# Designing a minibinder for a DUF3168 protein

The target is a DUF3168 domain-containing protein from Bacillaceae, and the sequence here may be just one domain of it. Its binding site is a surface of strands and neighbouring loops, with both hydrophobic and charged side chains.

Target sequence: MNEKAKVLISKQNEQIYNHLVQTFNLPVFQDDVSESERPEKLNLFLIIYGDLQQGENQGNMRQDVFITYLAENSRSLETDQLDIISSITKINAMKFVRTERDRVQKLDTDEYVDRVNFIFSRSIRYECSI

The starting binder has 66 residues in three helices: GFDEFLANFIHVLLTSYKRDVKRGPEAKELGTKQLRFLRNLAAKNGLTSEQIVSLLEKFERAIEES

Predicted starting complex, target first:
């Protein structure tokens, strides 16, 4: 059941991971993949898959895909954001929704970390009739 | 080191979570998932739940004192 959808989702998930690793050469962490790497800087990505939601039509579901970008003392955050959005929206059925941005000062330093949450959405066709 | 990395990671996500709560339920849910990921990462790198809680309490105290 849902064999075509399962293959497509798996391929998209792999593409999201690969695009980030290959384009930015930074650590990429996922909910469902265990990592044993021990980075020393908050320059990294998190991939977080949202809950499935009813799409506009019967047989379509929507799922938010969140990508969190952490960057220490970035001087190129604005242009990096564009590159991230472009890289992910090249993947079939991935649509950019919005970003949410925060800046946090590291304890006892003049340094800071930017957190940018990228919200993307994808449509999933599934078997829902007969 | 990794301990300093993890401590700053906790600080960043916890501080941002307080803002996520104020933004609304969707932002809060995402922030919760980020904190859960961080807890799992710490556990896989040999930190116990007690060590993770201790780090969080240390950061909360430092924030209040600064």
């Amino acid at each position: 059941m849902n064999e075509k959808a399962k293959v497509l989702i798996s391929k998209q998930n792999e593409q999201i991971y690969n695009h980030l690793v290959q384009t930015f050469n930074l650590p990429v962490f996922q909910d469902d993949v265990s990592e044993s790497e021990r980075p020393e800087k908050l320059n990294l990505f998190l991939i977080i898959y949202g809950d499935l939601q009813q799409g506009e039509n019967q047989g379509n579901m929507r799922q938010d895909v969140f990508i969190t970008y952490l960057a220490e003392n970035s001087r190129s955050l604005e242009t990096d954001q564009l590159d991230i959005i472009s890289s992910i929206t090249k993947i079939n059925a991935m649509k950019f929704v919005r970003t949410e941005r925060d800046r946090v000062q590291k304890l006892d330093t003049d340094e800071y970390v930017d957190r940018v949450n990228f919200i993307f959405s994808r449509s999933i066709r599934y078997e829902c009739s007969i | 080191g990794f301990d300093e990395f993890l401590a700053n990671f906790i600080h960043v996500l916890l501080t941002s979570y307080k803002r996520d709560v104020k933004r609304g339920p969707e932002a809060k849910e995402l922030g919760t998932k980020q904190l859960r990921f961080l807890r799992n990462l710490a556990a896989k790198n040999g930190l116990t739940s007690e060590q993770i809680v201790s780090l969080l309490e240390k950061f909360e105290r430092a924030i209040e004192e600064s």

All structures and binding changes here come from computation, with nothing measured in the lab. Each candidate makes substitutions in the reference, the best binder so far, and is compared with it.

## Candidate 1: R19→K

Problem: With R19→K, is binding to the target tightened or loosened?

Solution: Neither, by the look of the prediction. On helix 1, R19 forms a salt bridge with target D102 and a hydrogen bond to the backbone of target R103. Lysine merely rests against D102, so those bonds seem dispensable here. The reference keeps arginine.

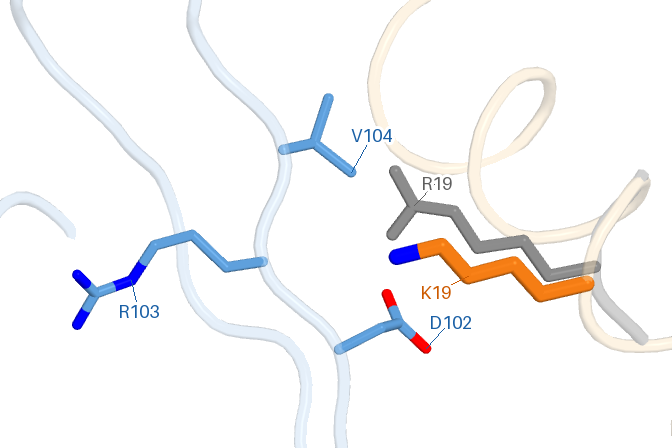
R19→K beside target D102, R103 and V104, with the old side chain gray, the new one orange and target residues blue. The close-ups each come from a single predicted structure, whose polar contacts are dashed; the description keeps to bonds found in a majority of the models.

## Candidate 2: E29→Y

Problem: Does E29→Y compromise binding relative to the reference?

Solution: No, predicted binding matches it. E29, on helix 2, sits near the like charge of target D51. Tyrosine hydrogen-bonds to D51 and packs against target F66. The contacts look friendlier but do not explain the lack of gain, and E29 stays.

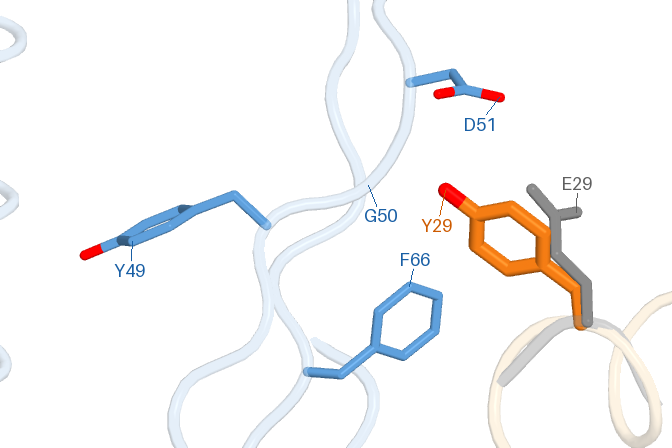
E29→Y with target Y49, G50, D51 and F66.

## Candidate 3: F9→L

Problem: If we make F9→L, do we lose affinity?

Solution: No, computed affinity is kept. F9, on helix 1, lies against target L42, L44 and L70, whereas leucine reaches only L42. A smaller hydrophobic side chain apparently suffices, but with no advantage it is not adopted.

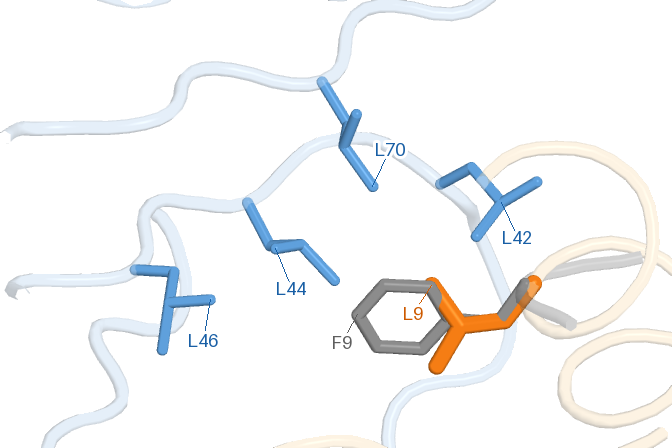
F9→L with target L42, L44, L46 and L70.

## Candidate 4: L30→E and K33→V

Problem: Do L30→E and K33→V weaken or strengthen binding?

Solution: They weaken it in the model, and both are dropped. On helix 2, L30 touches target I48, F66 and N117. Glutamate keeps F66, adds target I119 and pairs with target R98, but approaches the negative target E100. Valine preserves K33's packing on I48 while losing its salt bridge to target D51. Either substitution could be responsible.

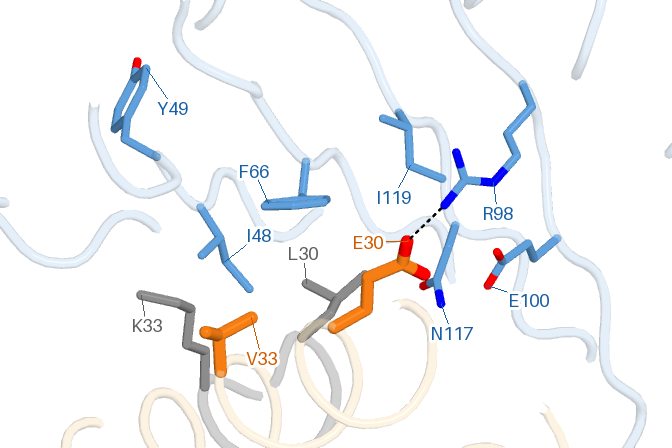
L30→E and K33→V with target I48, Y49, F66, R98, E100, N117 and I119.

## Candidate 5: F37→D

Problem: Does the F37→D variant outperform the reference at binding?

Solution: No, they are predicted to perform alike. F37, on helix 2, covers target F29, Q30 and L46. Aspartate gives this up and sits near the like-charged target D31. Neighbours may compensate, as binder Q34 now packs against target L46 and I48, and binder L41 against F29. The reference is unchanged.

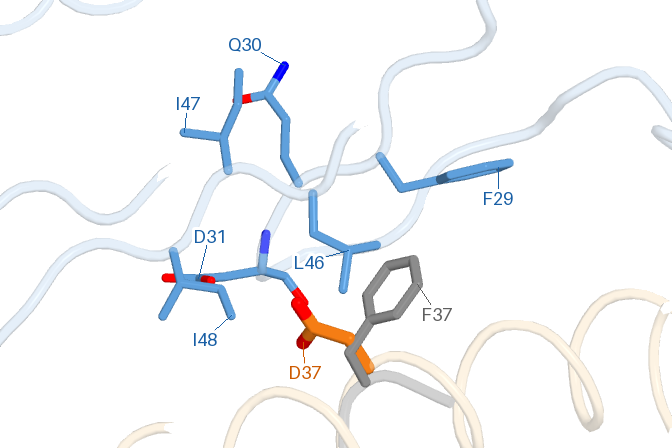
F37→D with target F29, Q30, D31, L46, I47 and I48.

## Candidate 6: N45→L

Problem: With N45→L, is binding tightened or loosened?

Solution: Seemingly neither, in the model. N45, on helix 2, only grazes the target loop from E35 to R38. Leucine brings a backbone hydrogen bond with target R38 but no packing, which suggests its hydrophobic side chain finds little use. N45 stays.

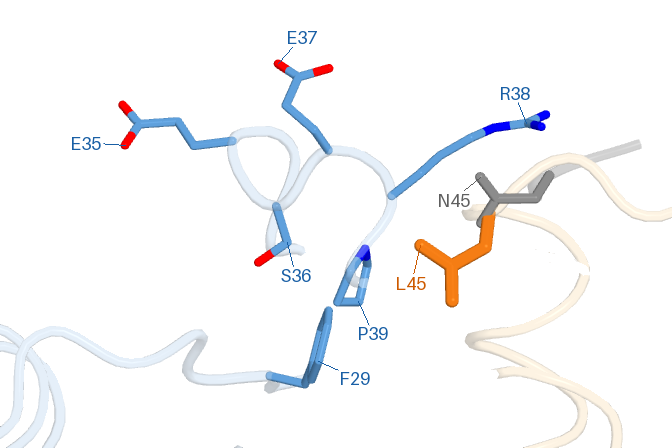
N45→L with target F29, E35, S36, E37, R38 and P39.

## Candidate 7: E29→M

Problem: Does E29→M compromise binding relative to the reference?

Solution: No, computed binding is level. Methionine removes the like-charge pairing with target D51 and leans on target F66. As with tyrosine, nothing is gained, so that repulsion probably costs little. Glutamate remains.

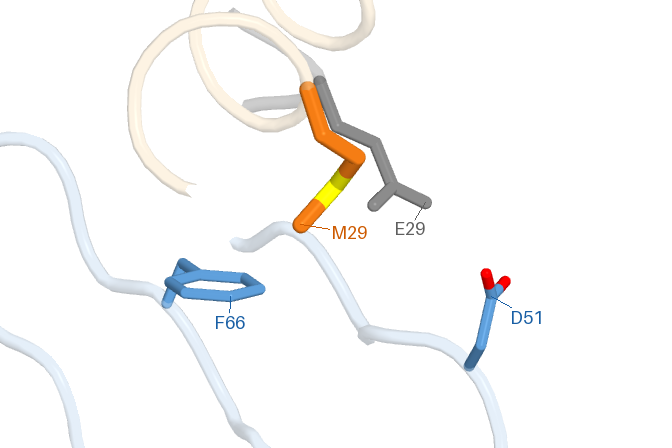
E29→M with target D51 and F66.

## Candidate 8: L30→N and L41→M

Problem: If we make L30→N and L41→M, do we lose affinity?

Solution: No, we are predicted to gain it, and this becomes the reference. Asparagine keeps the contact with target F66 but releases target I48 and N117. Further along helix 2, L41 has no consistent partner, while the longer, flexible methionine reaches target V33. Binder E29 also settles against target G50. Added reach or a reseated helix may help, but neither substitution can be credited alone.

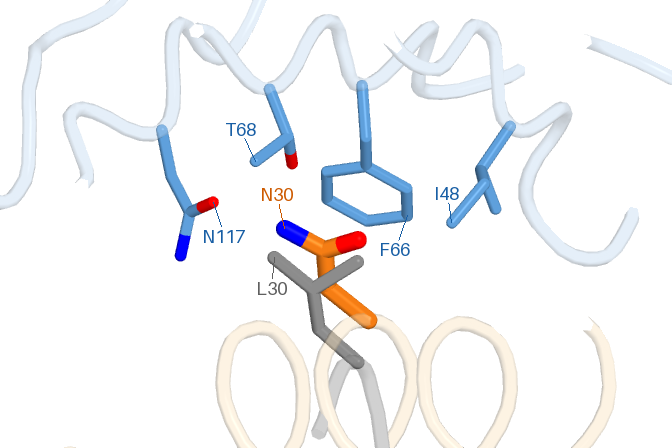
L30→N with target I48, F66, T68 and N117.

## Candidate 9: K33→G

Problem: Does K33→G weaken or strengthen binding?

Solution: It weakens predicted binding, so lysine stays. In the new reference, K33 packs against target I48, hydrogen-bonds to the backbone of target Y49 and pairs with target D51. Glycine just brushes I48. Losing these contacts is the likely cost, and glycine also tends to destabilize helices.

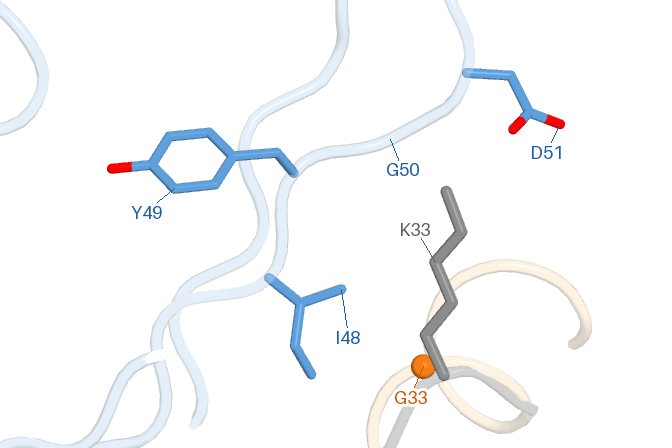
K33→G with target I48, Y49, G50 and D51.

## Candidate 10: F2→Y and K33→N

Problem: Does the variant with F2→Y and K33→N outperform the reference?

Solution: No, it underperforms in the model and is set aside. Early in helix 1, tyrosine rests on target R38 just as F2 does. Asparagine still touches target I48, but is short and neutral and loses the bonds to target Y49 and D51. Given the glycine result, position 33 is the likelier cause, though this pair cannot prove it.

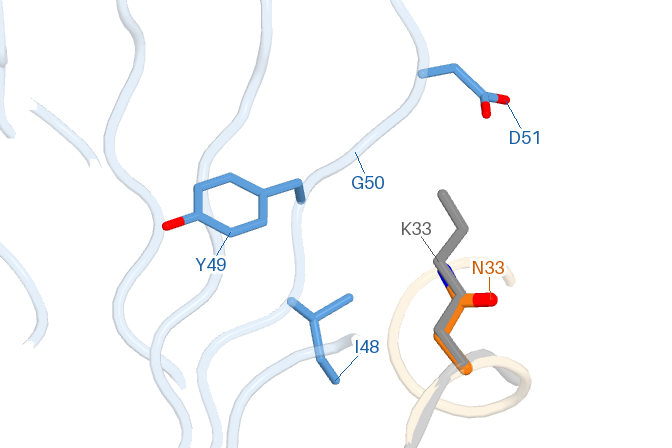
K33→N with target I48, Y49, G50 and D51.

## Candidate 11: K33→I

Problem: With K33→I, is binding tightened or loosened?

Solution: Loosened, and greatly so, according to the prediction. Isoleucine packs against target F66, abandoning lysine's contacts with target I48, Y49 and D51. Every candidate replacing K33 has lost the salt bridge and fared worse, suggesting that this spot needs a long side chain with a positive tip. K33 is retained.

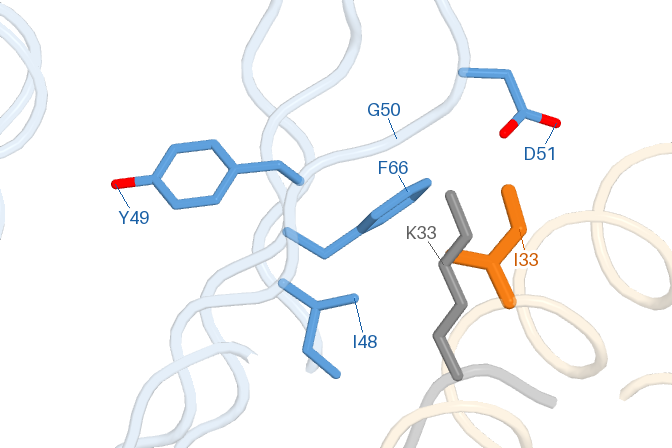
K33→I with target I48, Y49, G50, D51 and F66.

## Candidate 12: R23→K and E29→H

Problem: Do R23→K and E29→H compromise binding relative to the reference?

Solution: Yes, predicted binding suffers severely, and neither is kept. R23, on helix 1, touches target E100, hydrogen-bonds to the backbone of target R101 and pairs with target D102. Lysine retains only the unfavorable closeness to target R115.

Despite nearby like charges, E29 in this reference packs against target G50, D51 and F66 and hydrogen-bonds to the D51 backbone. Histidine scarcely meets D51. Earlier tolerance at position 29 points toward R23, but those candidates used a different reference, so the cause remains open.

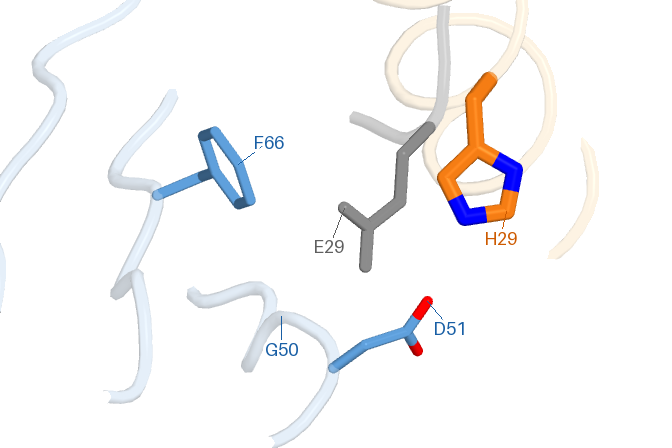
E29→H with target G50, D51 and F66.

## Candidate 13: G1→Q and F9→I

Problem: If we make G1→Q and F9→I, do we lose affinity?

Solution: Yes, computed affinity falls, and the reference stands. The terminal G1 only skims target E40, and glutamine finds no lasting partner. F9 here packs against target L42, L46 and L70, while isoleucine hardly reaches the leucine patch. Binder F5 also slips off target E40 and K41. Since leucine is tolerated, isoleucine's branching near the backbone may fit poorly, though G1→Q could contribute.

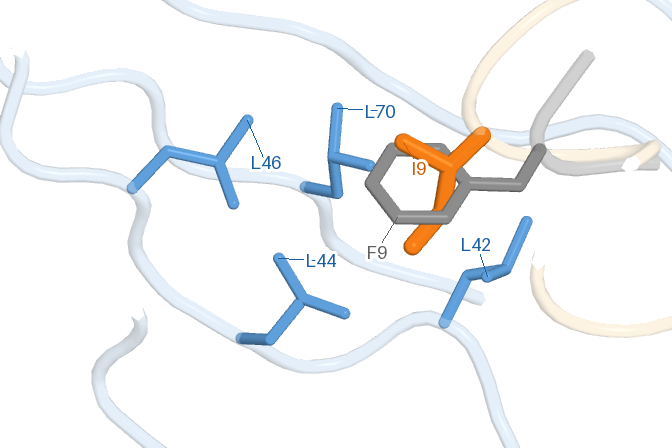
F9→I with target L42, L44, L46 and L70.

## Candidate 14: F5→H

Problem: Does F5→H weaken or strengthen binding?

Solution: The model says it weakens it, so F5 stays. On helix 1, F5 nestles against target P39, E40, K41, L42 and L44. Histidine contacts only E40, adding a hydrogen bond to its backbone. That bond apparently cannot repay the broad packing lost with a smaller, more polar ring.

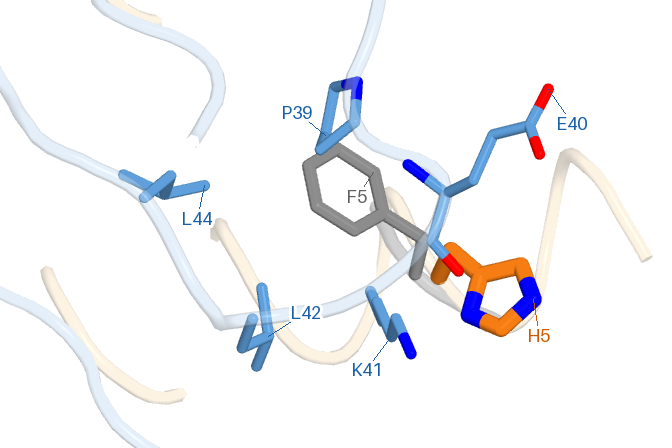
F5→H with target P39, E40, K41, L42 and L44.

## Candidate 15: F9→K

Problem: Does the F9→K variant outperform the reference at binding?

Solution: No, it is predicted to do far worse and is discarded. The model cannot place this binder reliably, so its contacts are unknown. F9 sits against target L42, L46 and L70, where burying a charge would plausibly be costly.

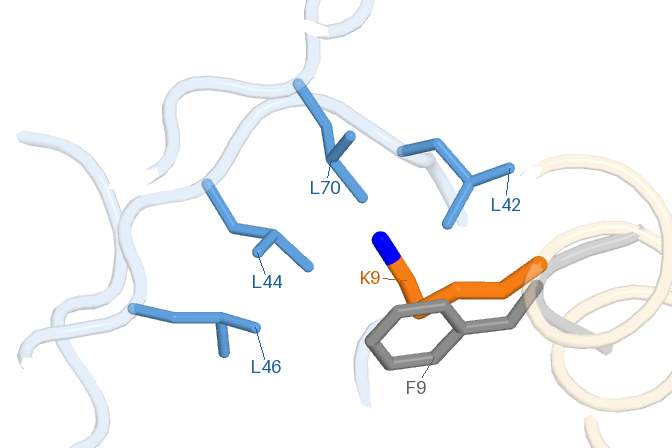
F9→K laid onto the earlier design's pose, with target L42, L44, L46 and L70.

## Candidate 16: P25→Y

Problem: With P25→Y, is binding tightened or loosened?

Solution: Tightened, by the look of the prediction, and this becomes the reference. P25, in the loop between helices 1 and 2, makes no regular target contact. Tyrosine packs against target E100, which binder R23 releases. Binder S16 and R19 gain hydrogen bonds to target D102 and the R103 backbone, respectively, while binder Q34 loses one to target R115. The ring probably extends the interface, and removing proline may also let the loop adjust.

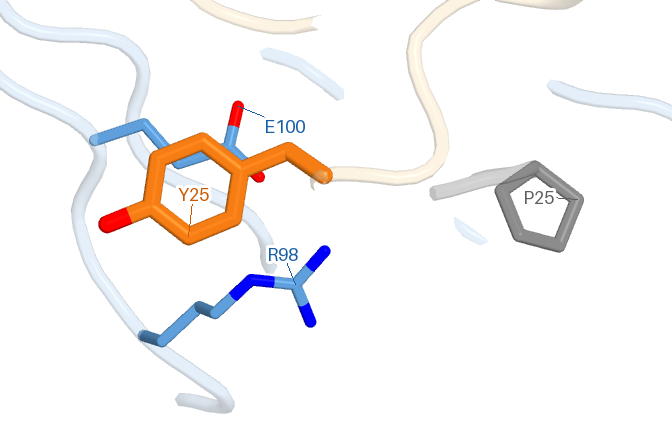
P25→Y with target R98 and E100, the old binder laid onto the new pose.

## What this target wants from a binder

The best design overall carries P25→Y, L30→N and L41→M. Its interface is modelled with confidence, and it is predicted to bind far better than the start.

Final sequence: GFDEFLANFIHVLLTSYKRDVKRGYEAKENGTKQLRFLRNMAAKNGLTSEQIVSLLEKFERAIEES

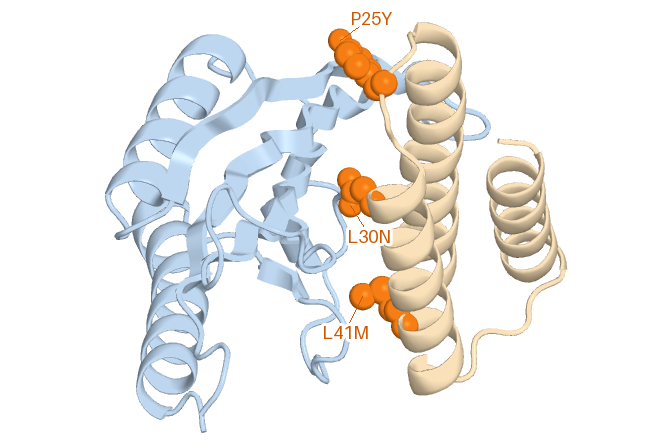
The whole final complex, with the target pale blue, the binder pale orange and side chains that differ from the start as orange spheres.

On helix 1, the predictions favor phenylalanine at binder position 5, against the target's P39 to L44 stretch, and phenylalanine or leucine at position 9, against the target's leucine patch. Arginine is the safer choice at binder position 23, facing target D102, though it is never changed alone. In the following loop, they favor tyrosine at 25, beside target E100.

On helix 2, they favor lysine at 33, lying along target I48 and bonding to Y49 and D51. Binder N30 and M41 are supported as a pair, and in the final model they touch target F66 and F29, respectively. Binder positions 19, 29, 37 and 45 accept the single substitutions tried in the starting design without predicted gain.

The predictions argue against a charge like lysine's at binder position 9, histidine at 5, and short or uncharged side chains at 33. They also disfavor the pairs R23→K with E29→H and G1→Q with F9→I.